The target is peptidase M15 from Vibrionaceae, possibly a single domain of it: MPIEGKYFKAHELACKCCGKHGVTQDLVNRLDLLRELWGKPIVLSSAYRCRNHPEERHKDTVGRHVQGIAVDIKYTGGELIELIALAKSLGFKGFGIAKTFLHIDLRKQDRYSVWFYN

The starting binder is a nanobody, numbered sequentially rather than by an antibody scheme: QVQLVESGGGLVQPGGSLRLSCAASGFTISEYINYWVRQAPGKGPEWLSHMLPDGITKKYTDSVKGRFTISRDNAKNTLYLQMNSLKPDDTAVYYCVAIEVRDTLKQYWGQGTQVTVSS

Folding the sequences together gives this model.
């Protein structure tokens, strides 16, 4: 049985290139809580990525999407800062900011990582 | 030993006010998501309000918004619920809940404190 949550079904969490499942239960549990605290729908543009995914297959290291601990969340405008605050409070440590989505991940580290997609 | 202890409940007339306290021990309450939950007789639990670890991000259910205020004193390791303009429908047992986010999402519940709003 593929891992899914109250608010995030298996097809939403699967790799968009091949349909394989790979998210951790801890990620899904924290995403459900994020959705509860957010109070409105959260739309994922990406979750699990297999090693053959176009964005992953050329990387020298295993990305957080391949590890099953990352999602990309669609956002508009000022939603960004509130989503970051909620995700930070839920133990997410990696934050990648793009114009139309926010990457969050559960990397194990004491400090926060923040970067921008260009 | 992790513990949450509510206090400040009691009997109050409609329109009155009460302040509930939730003293935490064995852990630092500001590292957790803090909630107030109530359960009226014959009803399911109602999650009224939460506060994030930052102490700034707060939310309230519609039934208490504008009347209840969640707050926290980190130096005293204590969560509060200020309840104003109380109604008979606010009669319930009120619980303090803390959710651990660092490791396991484990929930810690207090024993509850009774609030009765009656003329």
């Amino acid at each position: 049985m593929p891992i899914e949550g109250k608010y995030f079904k298996a097809h939403e969490l699967a790799c968009k290139c091949c349909g394989k499942h790979g998210v951790t239960q801890d990620l899904v549990n924290r995403l459900d809580l994020l959705r509860e605290l957010w109070g409105k729908p959260i739309v994922l543009s990406s979750a699990y990525r297999c090693r053959n995914h176009p964005e992953e297959r050329h990387k020298d290291t295993v990305g957080r999407h391949v590890q099953g601990i990352a999602v990309d969340i669609k956002y508009t405008g000022g939603e960004l800062i509130e989503l970051i605050a909620l995700a930070k409070s839920l133990g997410f440590k990696g934050f990648g900011i793009a114009k139309t989505f926010l990457h969050i991940d559960l990397r194990k580290q004491d400090r926060y990582s923040v970067w921008f997609y260009n | 030993q992790v513990q949450l202890v509510e206090s400040g409940g009691g009997l109050v007339q409609p329109g009155g006010s009460l302040r509930l306290s939730c003293a935490a021990s064995g852990f630092t309450i500001s590292e957790y998501i803090n909630y107030w939950v109530r359960q009226a007789p014959g009803k399911g639990p109602e999650w009224l309000s939460h506060m994030l670890p930052d102490g700034i991000t707060k939310k309230y259910t519609d039934s208490v918004k504008g009347r209840f205020t969640i707050s926290r004193d980190n130096a005293k390791n204590t969560l509060y619920l200020q309840m104003n303009s109380l109604k008979p429908d606010d009669t319930a047992v009120y619980y303090c809940v803390a959710i651990e986010v660092r490791d396991t999402l484990k929930q810690y519940w207090g024993q509850g404190t009774q609030v009765t709003v009656s003329s």

The site is mostly helical, spanning target residues from D26 to W38 and from A85 to G91. Initially, the binder's CDR2 rests H50 on target L37 and L52 on target S89, while its K59 hydrogen-bonds to the backbone of target L37 and W38. In CDR3, V101 and D103 make backbone hydrogen bonds to target R30, V101 meets target L90, and L105 lies against target N29 and R30.

Nothing here is measured in a lab: both structures and outcomes come from a model's predictions. Each variant is made from and compared with the best design so far, the template.

The first variant combines I33→P and L105→R, and ranks worse. The model cannot place it reliably, so explanations are inferences. Proline may distort CDR1, and arginine brings a positive charge to where leucine lies against target R30.

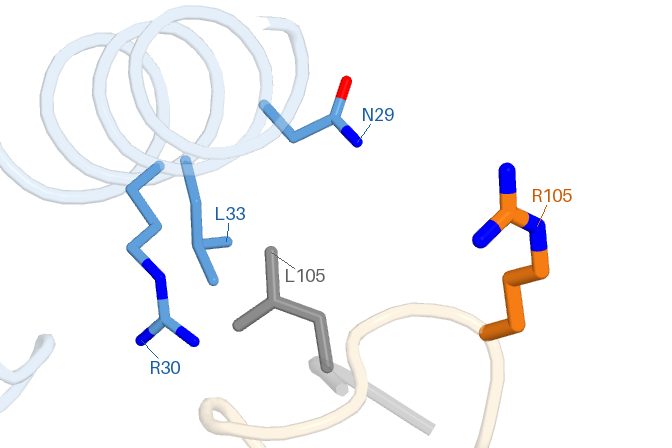
L105→R overlaid on the template's pose near target N29, R30 and L33, with the old side chain gray, the new one orange and target residues blue. Here and below, any dashes link polar atoms that lie close in one sampled model; the text follows the consensus of the predictions, so the two can differ.

With I99→Q, D103→Q and L105→E, the design ranks worse and has no dependable pose. Binder I99 grazes target L33 and binder L105 covers target N29 and R30, so making both polar may remove useful nonpolar surface.

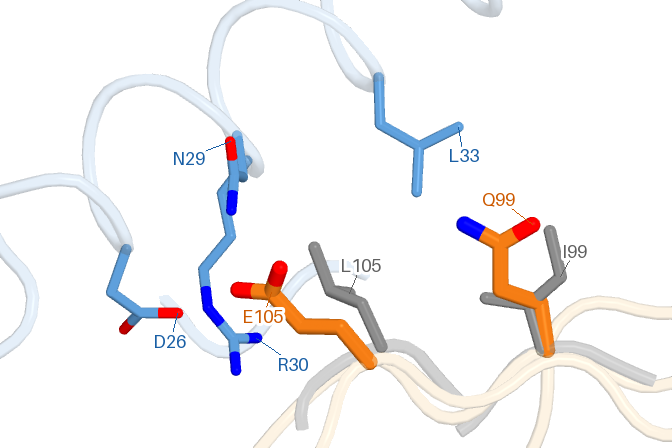
L105→E and I99→Q overlaid on the template's pose, with target D26, N29, R30 and L33.

Next come I33→L and N34→M in CDR1, which rank better. The old isoleucine only brushes target L33, L37 and L90, whereas leucine settles against the first two. Binder position 34 makes no lasting contact either way. Leucine's shape is a plausible cause, though neither swap is tested alone. Both enter the template.

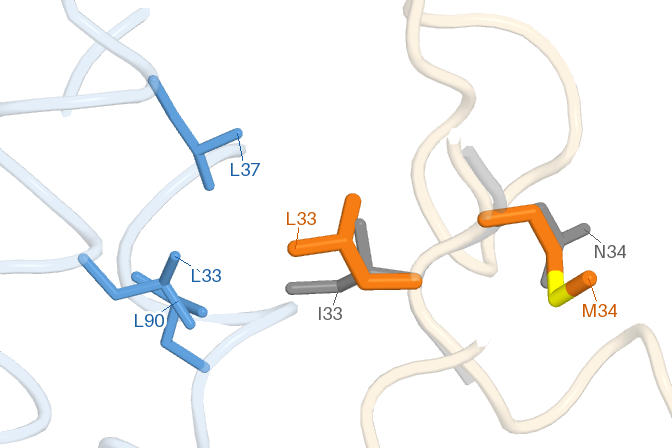
I33→L and N34→M, with target L33, L37 and L90.

Pairing the reversal L33→I with P53→I ranks worse. Binder residue 33 keeps target L37 but loses target L33, and I53 in CDR2 only skims target S89, where proline sat snugly. Binder V101 also loses target L90, suggesting a generally looser fit.

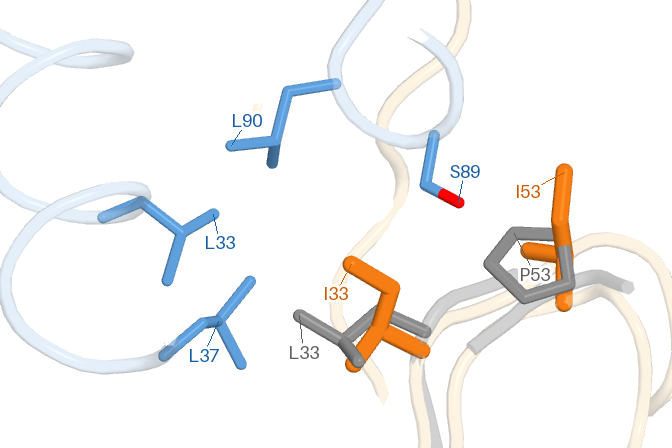
L33→I and P53→I, with target L33, L37, S89 and L90.

The CDR3 swaps I99→V and L105→N rank far worse, leaving the pose uncertain. Valine shortens a side chain that hardly reaches target L33, and polar asparagine may be a poor substitute for leucine against target N29 and R30.

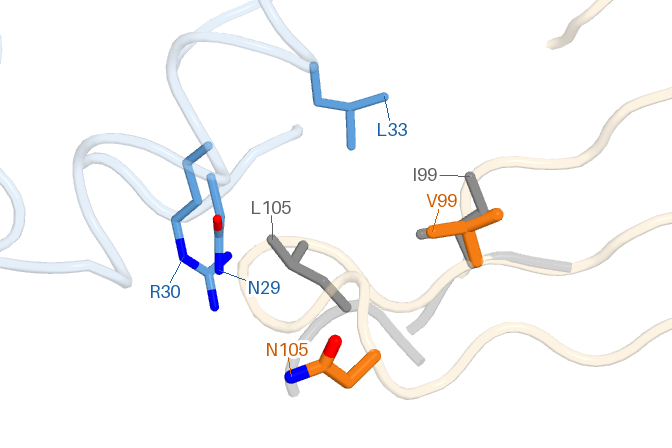
L105→N and I99→V overlaid on the template's pose, with target N29, R30 and L33.

A variant carrying L33→M and L52→A ranks worse. Methionine preserves the contacts with target L33 and L37, but binder residue 52 trades target L86 and S89 for L37. Binder T57 also gains target L37, while binder H50 loses it and K59 loses its hydrogen bonds. Removing bulk seems to let CDR2 shift.

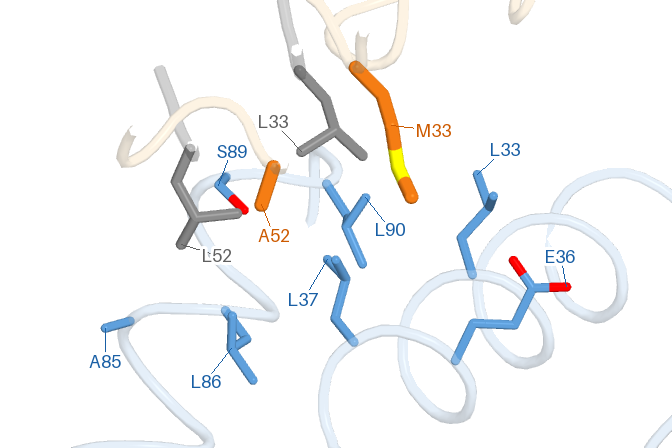
L33→M and L52→A, with target L33, L37, L86 and S89 among the residues drawn.

K58→I with V101→T ranks about the same, and the template stays. Binder position 58, in CDR2, has no consistent target contact before or after. Threonine keeps valine's contacts with target R30 and L90 and adds a hydrogen bond to the target S89 backbone. An extra bond need not improve a design, since polar groups must give up water to form it.

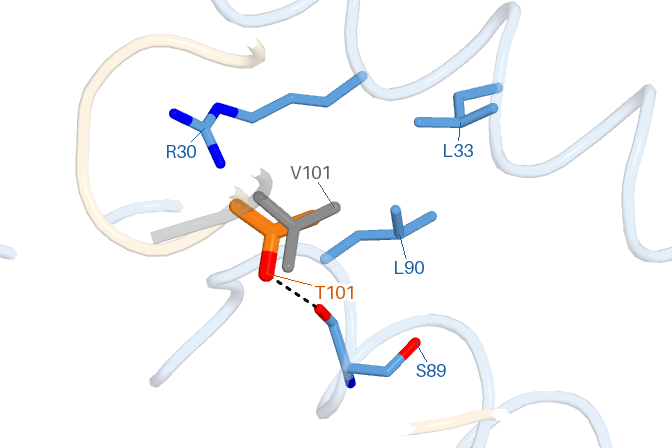
V101→T, with target R30, L33, S89 and L90.

Swapping L33→R and L105→V gives a far worse ranking and no trustworthy pose. Arginine would push a charge against target L33 and L37, and the shorter valine may fail to span target N29 and R30.

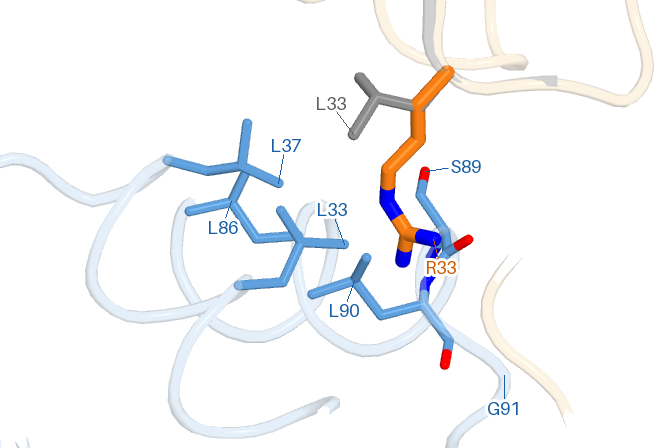
L33→R overlaid on the template's pose, near target L33, L37, L86 and L90.

In CDR1, L33→N together with Y35→F ranks far worse. The model finds no convincing placement. Asparagine would set a polar amide against target L33 and L37, while phenylalanine removes the hydroxyl from a tyrosine that lightly touches the same leucines. Either could matter.

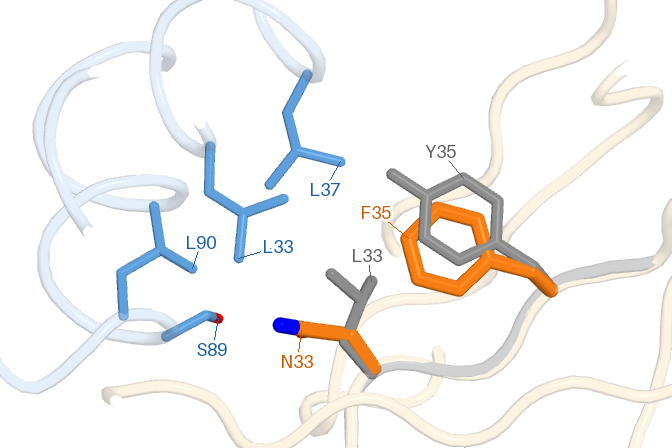
L33→N and Y35→F overlaid on the template's pose, with target L33, L37, S89 and L90.

The combination of H50→I, D103→V and L105→E ranks far worse, with the pose unresolved. All three original residues engage the target, at L37, R30 or N29. Glutamate might seem a natural partner for target R30, but no benefit shows in this company.

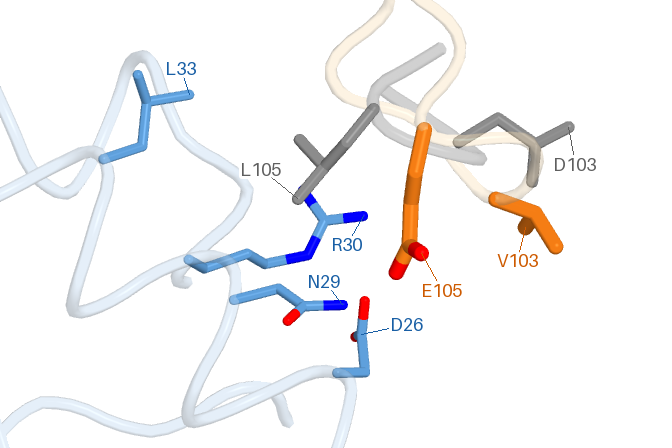
L105→E and D103→V overlaid on the template's pose, with target D26, N29, R30 and L33.

When P53→Q accompanies V101→T, the variant ranks better. Proline simply rests on target S89, whereas glutamine also hydrogen-bonds to its side chain and backbone. Threonine again adds its own bond to that backbone. Since V101→T made no clear difference alongside K58→I, glutamine is the likelier contributor, though the two may cooperate. Both are carried forward.

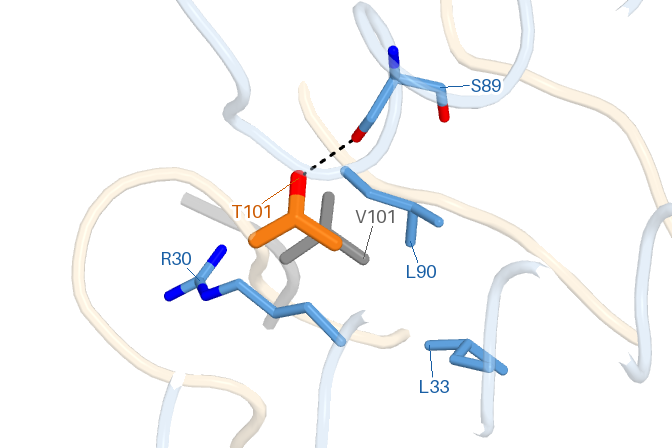
V101→T in this variant, with target R30, L33, S89 and L90.

Y35→D, K59→Q and L105→I together rank far worse, and the binder cannot be placed with confidence. Binder Y35 now lies against target L37, an unfavorable neighbor for aspartate. Glutamine may not reproduce lysine's bonds to the backbone of target L37 and W38, and isoleucine changes the shape presented to target N29 and R30.

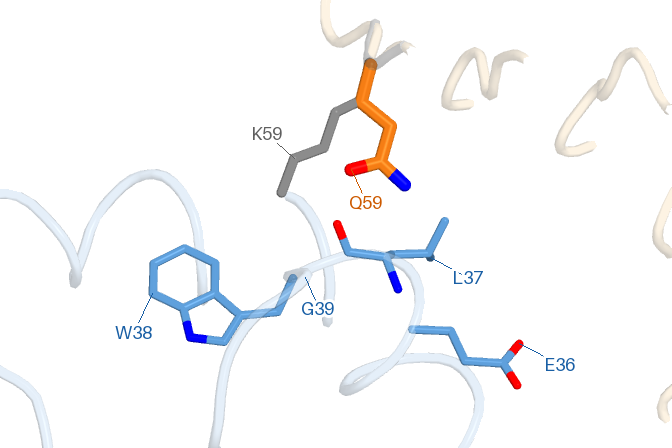
K59→Q overlaid on the template's pose, with target E36, L37, W38 and G39.

Changing CDR3 by I99→T, T101→S and D103→Y ranks far worse. No reliable pose emerges. The first two swaps trim nonpolar surface from residues touching target L33 and L90, and the third replaces a small acid beside target R30 with a bulky ring. Any of these could be responsible.

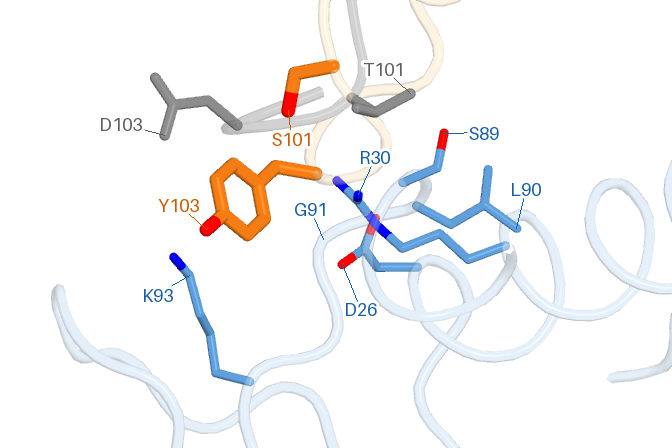
T101→S and D103→Y overlaid on the template's pose, near target D26, R30, S89 and L90.

The pair T101→W and L105→E ranks far worse, with the placement again in doubt. Tryptophan may be too large for threonine's space among target R30, S89 and L90, and glutamate puts a charge where leucine provided packing.

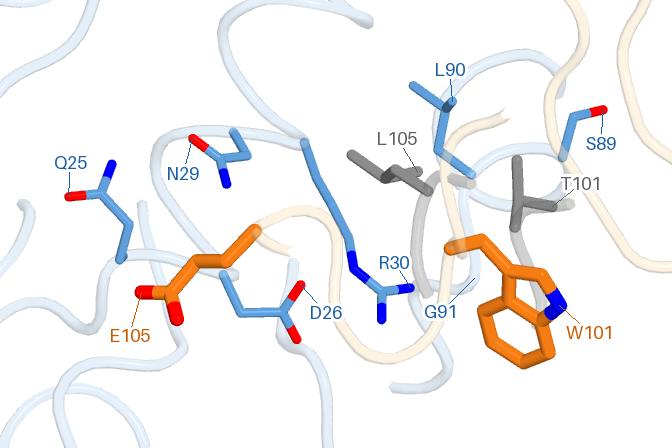
T101→W and L105→E, near target D26, N29, R30, S89 and L90.

With I99→V and R102→S, the design ranks better. Valine keeps the contact with target L33, and binder residue 102 goes from grazing target R30 and D110 to grazing target K108. Elsewhere, binder L33 gains target L90, binder Y35 gains target L33, and binder T104 gains target D26. The bonds from binder K59 to target L37 and from binder T101 to target S89 disappear. Broader packing may outweigh those losses, and both swaps join the template. Valine's presence here also suggests that L105→N was the larger problem in their earlier pairing.

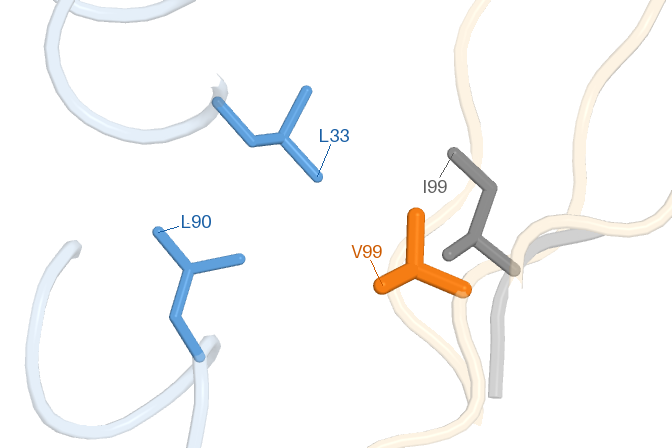
I99→V, with target L33 and L90.

The variant with Y32→R, T104→K and Q107→L ranks better and becomes the template. Binder position 32, in CDR1, has no stable target contact either way. In CDR3, lysine lies against target D26 as threonine did, and L107 touches target L33 less than glutamine did. The contacts do not explain the gain, although attraction between lysine and the acidic D26 is plausible.

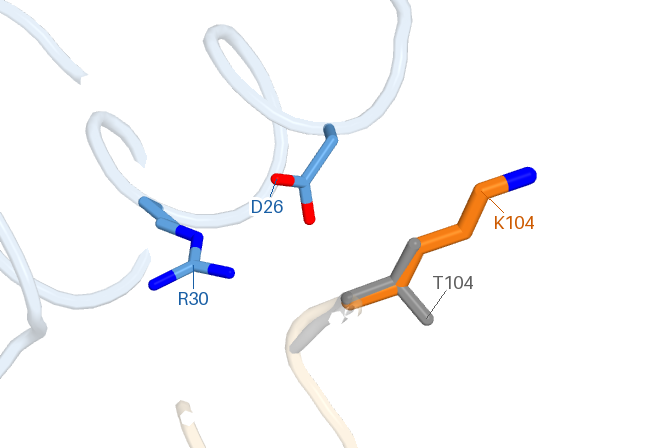
T104→K, with target D26 and R30.

This last template is the best design overall, ranking far better than the start, with a confidently predicted interface: QVQLVESGGGLVQPGGSLRLSCAASGFTISERLMYWVRQAPGKGPEWLSHMLQDGITKKYTDSVKGRFTISRDNAKNTLYLQMNSLKPDDTAVYYCVAVETSDKLKLYWGQGTQVTVSS

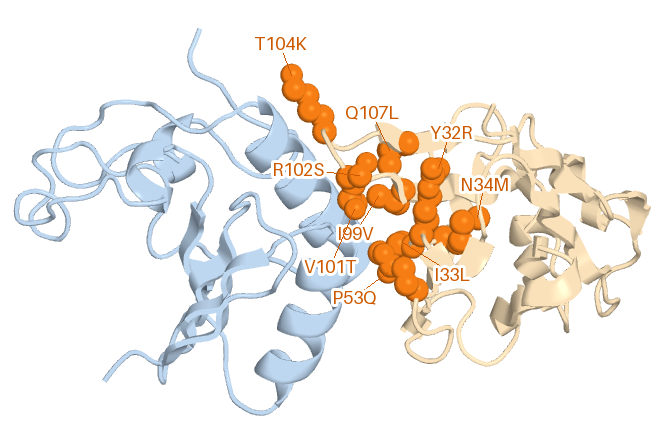
The final complex, with the target pale blue, the binder pale orange and side chains that differ from the start as orange spheres.

Against this target, the predictions favor a nonpolar core with polar contacts around it. Binder L33, Y35, H50, V99 and T101 cover the patch formed by target L33, L37 and L90, helped by framework W47 on target E36 and L37. Leucine is the favored side chain at binder position 33, at 52 against target A85, L86 and S89, and at 105 against target N29, R30 and L33.

Around that core, the favored design has hydrogen bonds from binder Q53 to target S89 and from binder K59 to the target W38 backbone, with a lysine at binder 104 beside target D26. CDR3 is held by backbone hydrogen bonds, from T101 and D103 to target R30 and from L105 to target D26.

The predictions disfavor proline, polar or charged residues at binder 33, an acid at 35, alanine at 52, tryptophan at 101, and replacement of D103 or L105. Every variant that alters L105 ranks worse, even with valine or isoleucine. Because these swaps all come in combinations, each warning remains an inference.